# Design review: a three-helix minibinder on the BclA C-terminal domain

## The surface the binder covers

The binder sits on a strand-rich face of the target, the BclA C-terminal domain-containing protein from Bacillota. The face is largely greasy, with exposed aromatic, proline and aliphatic side chains, an acidic residue at one side and a flexible loop at the other. No structure or effect described here has been measured at the bench; all are computed from models.

Target sequence: MYNLTAQTVAIGANVLFSDNGVMSGTITHILGSDTIVLGSAGDYAVWFNVAGTEPNQFALFQNGVLVDGSIYGSGAGTQPNPGMVIITADADDALTVKNHSSTAAVGLASVIGGTEANSNASILIERIDS

Starting binder sequence: DNFMQYLQREQRKLLRFLKSLGFSVQEIKGFFQDLMNSIQQEMEQEAAESEADMKRIVRERLAETMERARAAQ

In the starting design, binder helix 1 runs from the target's Pro80 and Pro82, across Trp47, to Glu126 and Ile128. Binder helix 2 lies along the target's Ile86, Met84 and Tyr72. A loop then leads to helix 3, close to the target's Gln79. Each candidate below is compared with the working design, the best so far.

## The proline edge and the middle of helix 2

The first candidate carries p.Phe3Tyr and p.Gln11Ile, both in helix 1. It is expected to be a far weaker binder, and the working design stays. Phe3 packs on the target's Pro80 and Pro82, while Gln11 packs on and hydrogen-bonds to its Trp47. The new side chains have no reliable modelled placement. Isoleucine cannot replace Gln11's hydrogen bond, which may contribute.

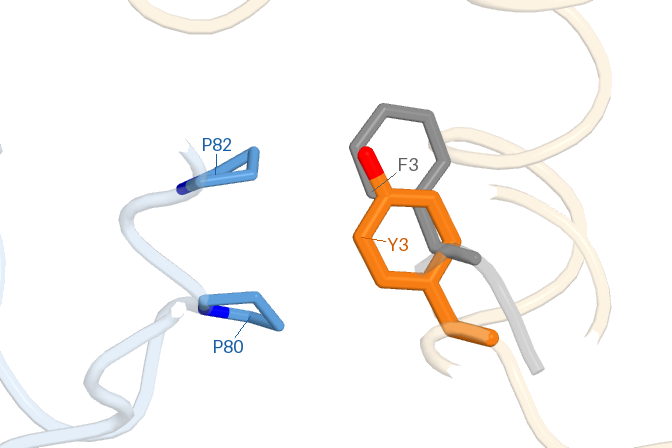
p.Phe3Tyr beside the target's Pro80 and Pro82, with the old side chain gray, the new one orange and target residues blue. These views use one predicted model apiece and draw its polar contacts as dashes; the text counts only contacts that most of the models share.

Next come p.Lys29Tyr and p.Met36Gln in helix 2. Predicted affinity falls sharply, and the substitutions are dropped. Lys29 packs on the target's Ile86, and Met36 on its Tyr72, Gly83 and Met84; neither replacement is placed with confidence. Polar glutamine is probably a poor match for Met36's greasy surroundings.

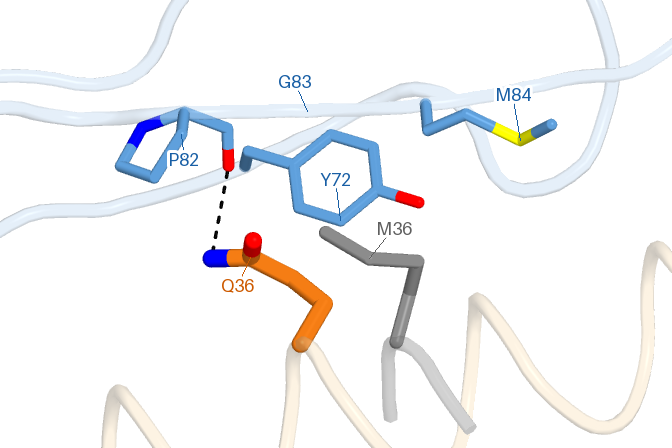
p.Met36Gln near the target's Tyr72, Pro82, Gly83 and Met84.

Another candidate combines p.Lys29Arg, p.Met36Gln and, in the loop, p.Glu49Leu. It comes out behind in the prediction, so nothing is kept. Arg29 still packs on the target's Ile86 and adds hydrogen bonds to that residue's backbone and to Thr88. Gln36 loses Gly83, and the binder's Gln40 loses Tyr72. Residue 49 stays at the margin of Gln79 either way. The polar side chain at 36 may outweigh the gains at 29, though the three changes are not separated.

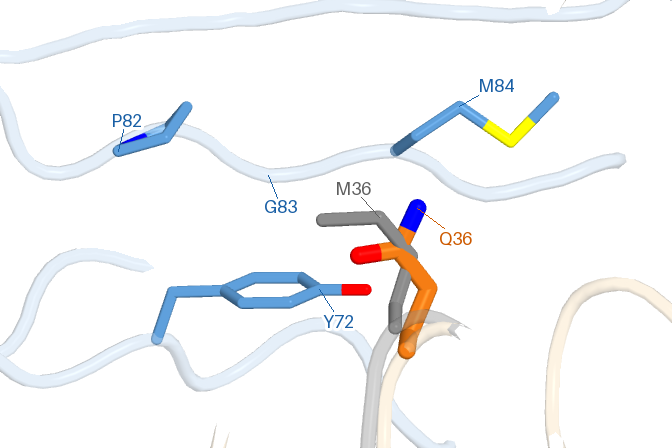
p.Met36Gln, in the candidate with Arg29 and Leu49, near the target's Tyr72, Pro82, Gly83 and Met84.

## Helix 1 over Trp47, and the loop after helix 2

With p.Leu7Phe in helix 1 and p.Arg68Leu in helix 3, the candidate is predicted to bind more tightly, and both substitutions join the working design. Leu7 packs only on the target's Pro82; Phe7 covers Trp47 as well, plausibly because its aromatic side chain is larger. Residue 68 has no lasting target contact before or after, so its share is unclear.

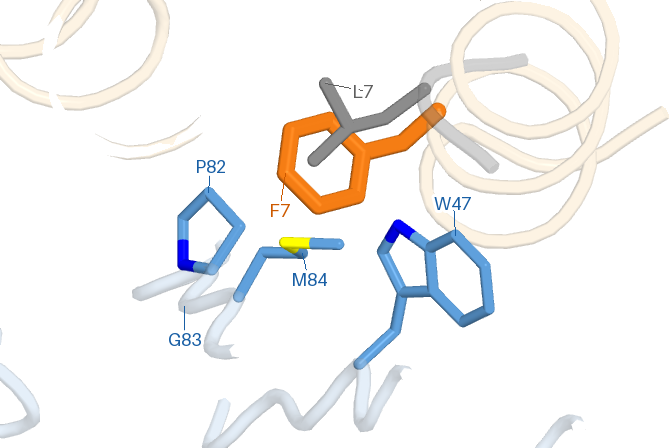
p.Leu7Phe near the target's Trp47, Pro82, Gly83 and Met84.

The substitutions p.Gln8Asp, p.Ile28Ser and p.Ala48Gln are then combined. The predicted effect is strongly negative, and the working design is unchanged. Gln8 packs on the target's Trp47 and Leu124, whereas Ile28 and Ala48 only graze Ile86 and Gln79. None of the replacements settles into a dependable position. A short, charged aspartate is likely a poor partner for Trp47 and Leu124.

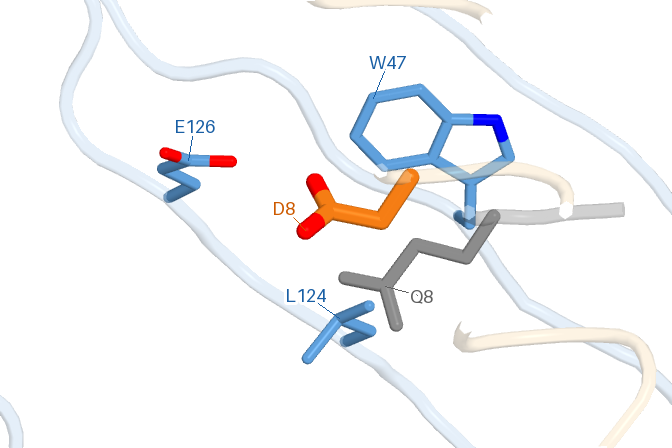
p.Gln8Asp near the target's Trp47, Leu124 and Glu126.

A single loop substitution, p.Glu49His, follows. Here the candidate comes out ahead in the prediction, and His49 is carried forward. Glu49 has only marginal contact with the target's Gln79; the backbone of His49 hydrogen-bonds to it. The binder's neighbouring Ala47 now packs on Gly75 and, through its backbone, hydrogen-bonds to the backbone of Ala76 and to Gln79. Losing the negative charge may help the loop settle, but the new bonds are not made by the histidine side chain.

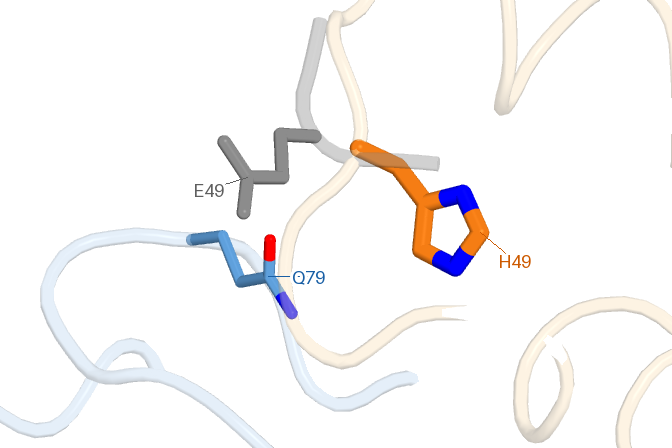
p.Glu49His beside the target's Gln79.

## Helix 2 along Tyr72, Met84 and Ile86

Three helix 2 positions change together: p.Phe32Asn, p.Met36Val and p.Gln40Tyr. This is expected to be a much weaker binder and is set aside. Phe32 packs on the target's Met84 and Ile86, Met36 on Tyr72, Gly83 and Met84, and Gln40 on Tyr72 with a side-chain hydrogen bond to the backbone of Gly73. All three lose a trustworthy placement. Polar asparagine is a doubtful substitute for Phe32 in such a greasy spot.

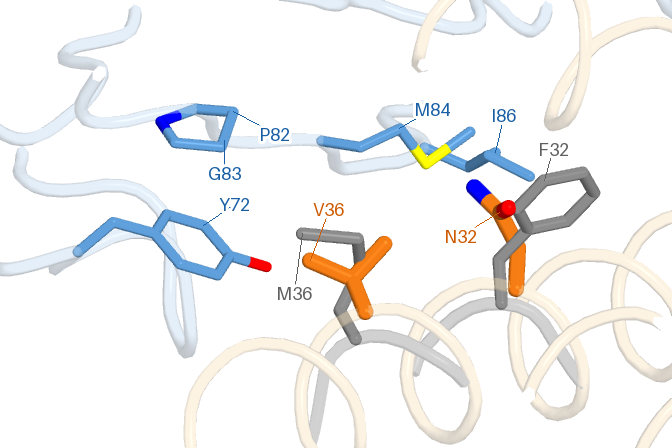
p.Met36Val and p.Phe32Asn, laid onto the earlier pose, near the target's Tyr72, Pro82, Gly83, Met84 and Ile86.

In p.Gln40Tyr with p.Ala48Thr, predicted affinity falls, and neither substitution is retained. Tyr40 keeps the target's Tyr72 and gains Pro82, but its hydrogen bond moves from the backbone of Gly73 to that of Pro82. Thr48 remains peripheral. The binder's Ala47 loses Gly75 and its bond with Ala76, while Met4 gains Trp47 and Phe48. Tyrosine's bulk may disturb the nearby loop.

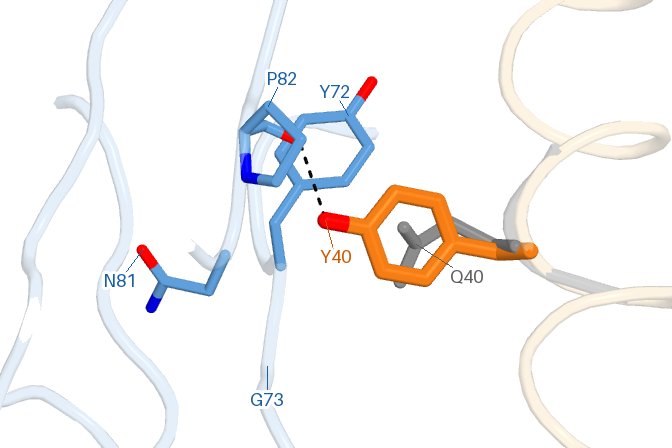
p.Gln40Tyr near the target's Tyr72, Gly73, Asn81 and Pro82.

The next candidate has p.Phe3Tyr, p.Lys29Arg and p.Met43Arg. The predicted effect is positive, and all three enter the working design. Tyr3 keeps the target's Pro80 and Pro82. Arg29 keeps Ile86 and adds a hydrogen bond to Thr88. Met43 has no steady partner, but Arg43's side chain hydrogen-bonds to the backbone of Pro80. The added polar contacts, made without losing packing, are a reasonable explanation for the group.

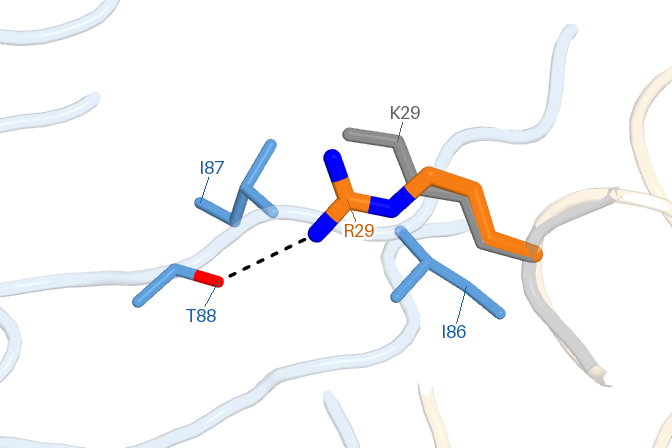
p.Lys29Arg near the target's Ile86, Ile87 and Thr88.

Substitutions p.Phe7Leu, p.Arg29Lys and p.Met36Leu are tried as a set. It is predicted to bind far more weakly, and the working design stands. Leu7 loses the target's Trp47, and Leu36 loses Gly83. Lys29 holds Ile86 and the Thr88 hydrogen bond, and also reaches Ile87. Elsewhere, the binder's Gln11 gains Met84 and Gln40 loses Tyr72. Leucine's smaller size at position 7 may matter, but the set is not resolved.

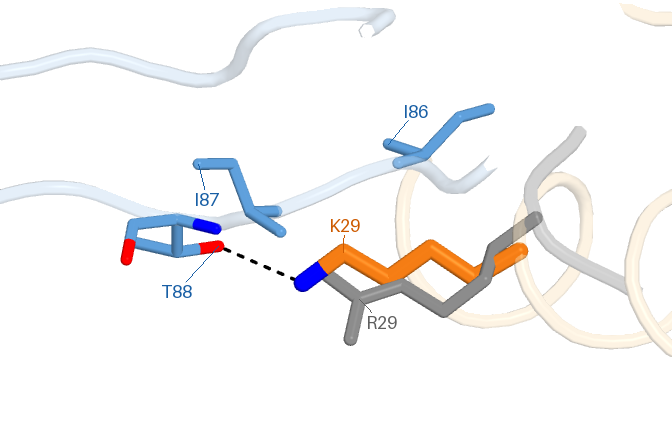
p.Arg29Lys near the target's Ile86, Ile87 and Thr88.

## The loop by Gln79 and the two ends of helix 1

Alone in the loop, p.Ala48Leu leaves predicted affinity about level, and the working design keeps Ala48. Alanine only skims the target's Ala76 and Gln79, while Leu48 packs on both. The contacts do not explain why this extra packing brings no predicted gain.

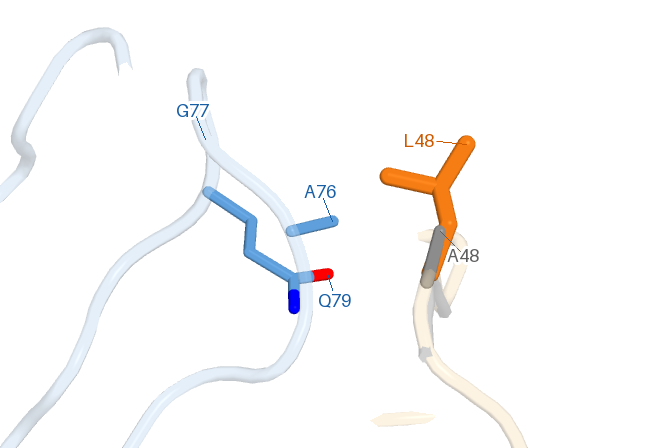
p.Ala48Leu near the target's Ala76, Gly77 and Gln79.

One candidate pairs p.Lys19Tyr, late in helix 1, with p.Arg29Met. Predicted affinity drops steeply, and both are rejected. Tyr19 packs on the target's Ile128 but loses the hydrogen bond to its backbone; Met29 packs on Val85 and Ile86 but loses Thr88. Tyr3 also gives up Pro82, and Phe7 both Trp47 and Pro82, despite new contacts from Arg12, Leu15 and Val25. Loss of the two polar anchors may let helix 1 shift.

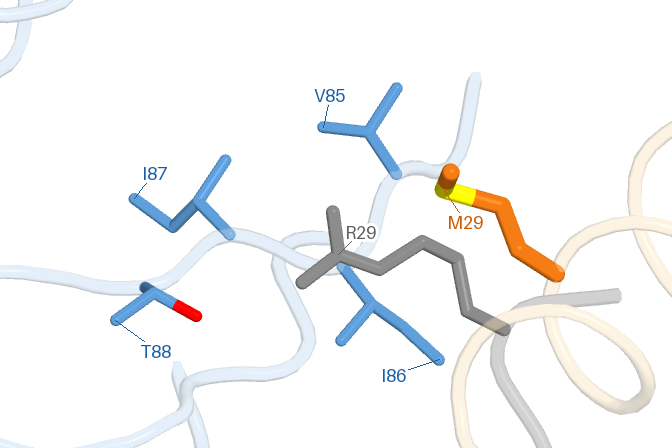
p.Arg29Met near the target's Val85, Ile86, Ile87 and Thr88.

Two aromatic positions change in p.Tyr3Leu with p.Phe7Tyr. The candidate is expected to be a weaker binder, so the aromatic pair Tyr3 and Phe7 stays. Leu3 holds the target's Pro80 but not Pro82; Tyr7 holds Pro82 but not Trp47. Binder Met4 swaps Pro82 for Trp47 and Phe48, and Met54 gains Gln79. Leucine, lacking an aromatic ring, may cover the prolines less well.

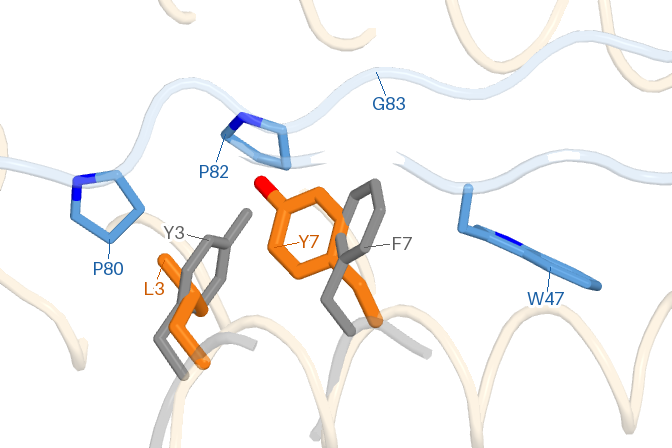
p.Phe7Tyr and p.Tyr3Leu near the target's Trp47, Pro80, Pro82 and Gly83.

For p.Tyr3Phe with p.Ala47Asn, the prediction puts the candidate far behind, and neither is adopted. Phe3 packs on the same two target prolines. Asn47 loses Gly75 and the backbone bonds to Ala76 and Gln79; His49 also loses its bond to Gln79. Asparagine's greater size and polarity may not suit this close loop contact, though the pair is not separated.

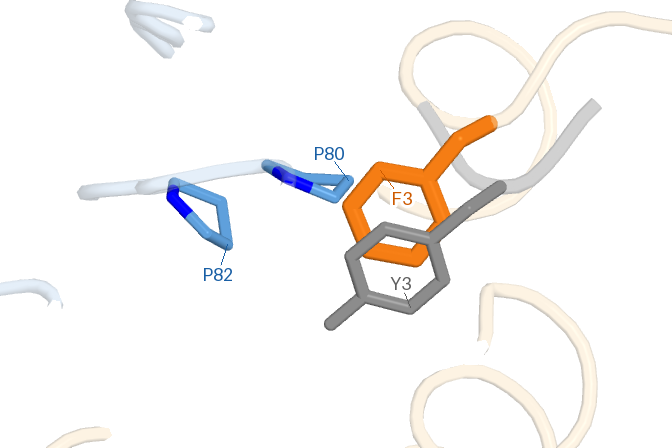
p.Tyr3Phe near the target's Pro80 and Pro82.

## Charged and polar positions from Glu126 to Pro80

The trio p.Arg12Gln, p.Lys19Arg and p.Val25Met is predicted to bind far more weakly and goes no further. Gln12 still packs on the target's Trp47 but exchanges the salt bridge with Glu126 for a hydrogen bond. Arg19 keeps its bond to the backbone of Ile128, and Met25 keeps Asp43 while adding Ile128. Losing the charge pairing may contribute, but so many contacts survive that the size of the fall is not fully explained.

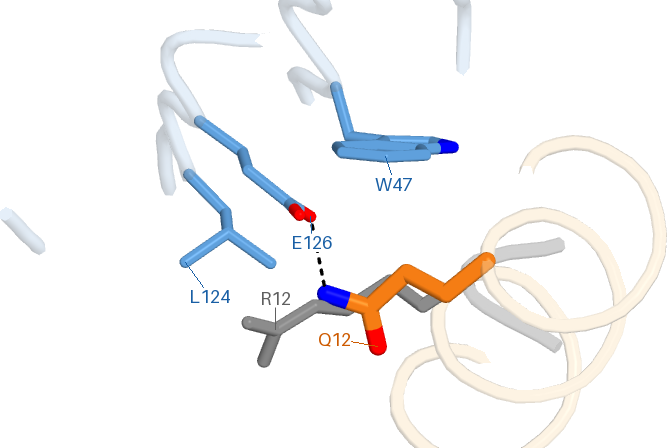
p.Arg12Gln near the target's Trp47, Leu124 and Glu126.

In p.Gln11Asn, p.Arg12Glu and p.Met54Phe, the predicted effect is again strongly negative, and the working design remains. Asn11 packs on the target's Trp47 without the hydrogen bond. Glu12 also packs there but sits close to Glu126, and repulsion between like charges is a likely cost. Phe54, in helix 3, trades Pro80 for Pro82. Elsewhere, Tyr3 and Met4 lose Pro82.

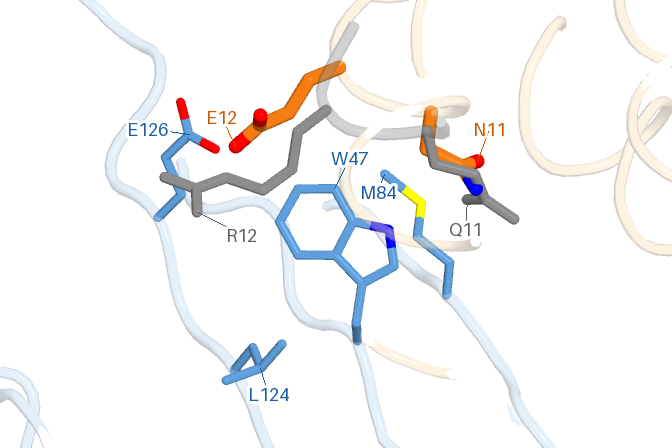
p.Arg12Glu and p.Gln11Asn near the target's Trp47, Met84, Leu124 and Glu126.

The single substitution p.Arg43Met comes out behind in the prediction, and Arg43 is kept. Methionine cannot make the side-chain hydrogen bond to the backbone of the target's Pro80, a plausible cause. Nearby, Gln40 loses its bond to Gly73, and Ala47 loses Gly75 and its bond to Gln79, though His49 gains a hydrogen bond to Gln79.

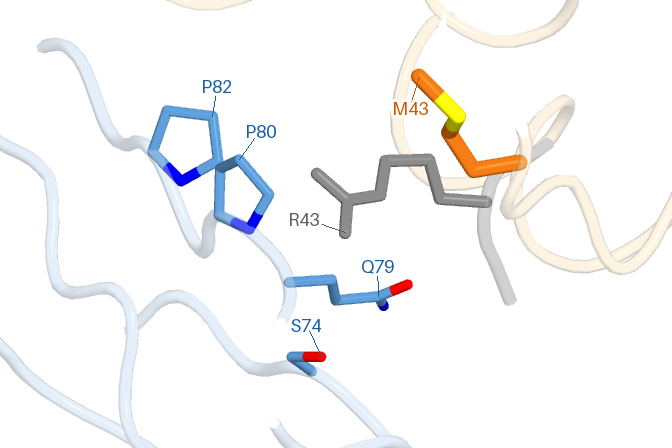
p.Arg43Met near the target's Ser74, Gln79, Pro80 and Pro82.

With p.Met36Ile and p.Gln40Tyr together, the candidate is expected to be a much weaker binder, and both are discarded. Ile36 keeps the target's Tyr72 and Met84 but loses Gly83. Tyr40 keeps Tyr72, with its hydrogen bond moved from the backbone of Gly73 to that of Pro82. Phe7 loses Trp47, and Phe32 loses Ile86. Branched isoleucine may fit less well than flexible methionine.

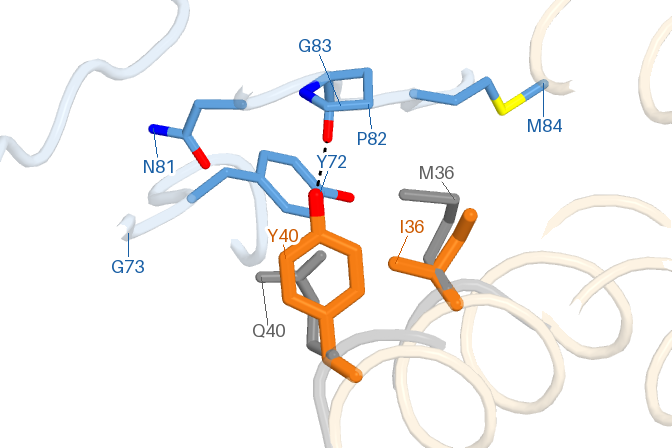
p.Gln40Tyr and p.Met36Ile near the target's Tyr72, Gly73, Asn81, Pro82, Gly83 and Met84.

A further pair is p.Gln11Phe with p.Met36Leu. Predicted affinity falls a long way, and the working design is unchanged. Neither new side chain has a reliable placement against the target's Trp47 or the Tyr72, Gly83 and Met84 patch. Phenylalanine cannot restore Gln11's side-chain hydrogen bond, one possible reason.

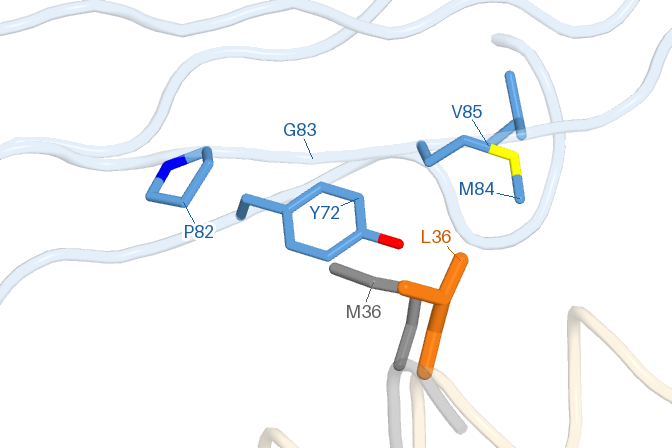
p.Met36Leu near the target's Tyr72, Pro82, Gly83, Met84 and Val85.

## The resulting design

The best design overall is the one formed by p.Phe3Tyr, p.Leu7Phe, p.Lys29Arg, p.Met43Arg, p.Glu49His and p.Arg68Leu. It is predicted to bind much more tightly than the start, with a confidently modelled interface.

Final binder sequence: DNYMQYFQREQRKLLRFLKSLGFSVQEIRGFFQDLMNSIQQEREQEAAHSEADMKRIVRERLAETMELARAAQ

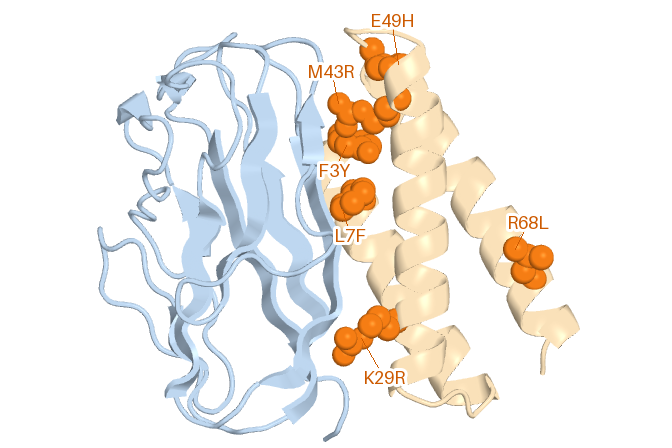
The whole final complex, with the target pale blue, the binder pale orange and the side chains that differ from the start shown as orange spheres.

## What this target wants from a binder

The predictions favor an aromatic side chain at binder position 3 over the target's Pro80 and Pro82; tyrosine and phenylalanine make the same contacts there and are never compared alone. At position 7, phenylalanine is favored for spanning Trp47 and Pro82, with leucine and tyrosine both reaching less.

In helix 2, Met36 deserves protection: glutamine, valine, leucine and isoleucine all appear in weaker predicted candidates, though always in company. The same caution applies to Gln40, where tyrosine shifts the hydrogen bond away from Gly73, and to Gln11 facing Trp47, where isoleucine, asparagine and phenylalanine all fare badly.

Positive charge suits position 12, opposite the target's Glu126; a negative charge there is best avoided. Arginine at 29 can combine packing on Ile86 with a hydrogen bond to Thr88, although its own contribution is not isolated. Arg43 has firmer support, since its removal alone weakens the prediction.

In the loop, His49 is favored over glutamate by a direct comparison. A small Ala47 appears to suit the close approach to Gly75 and Ala76, while position 48 accepts leucine without predicted benefit. More contact is not, by itself, a reliable guide to a better design here.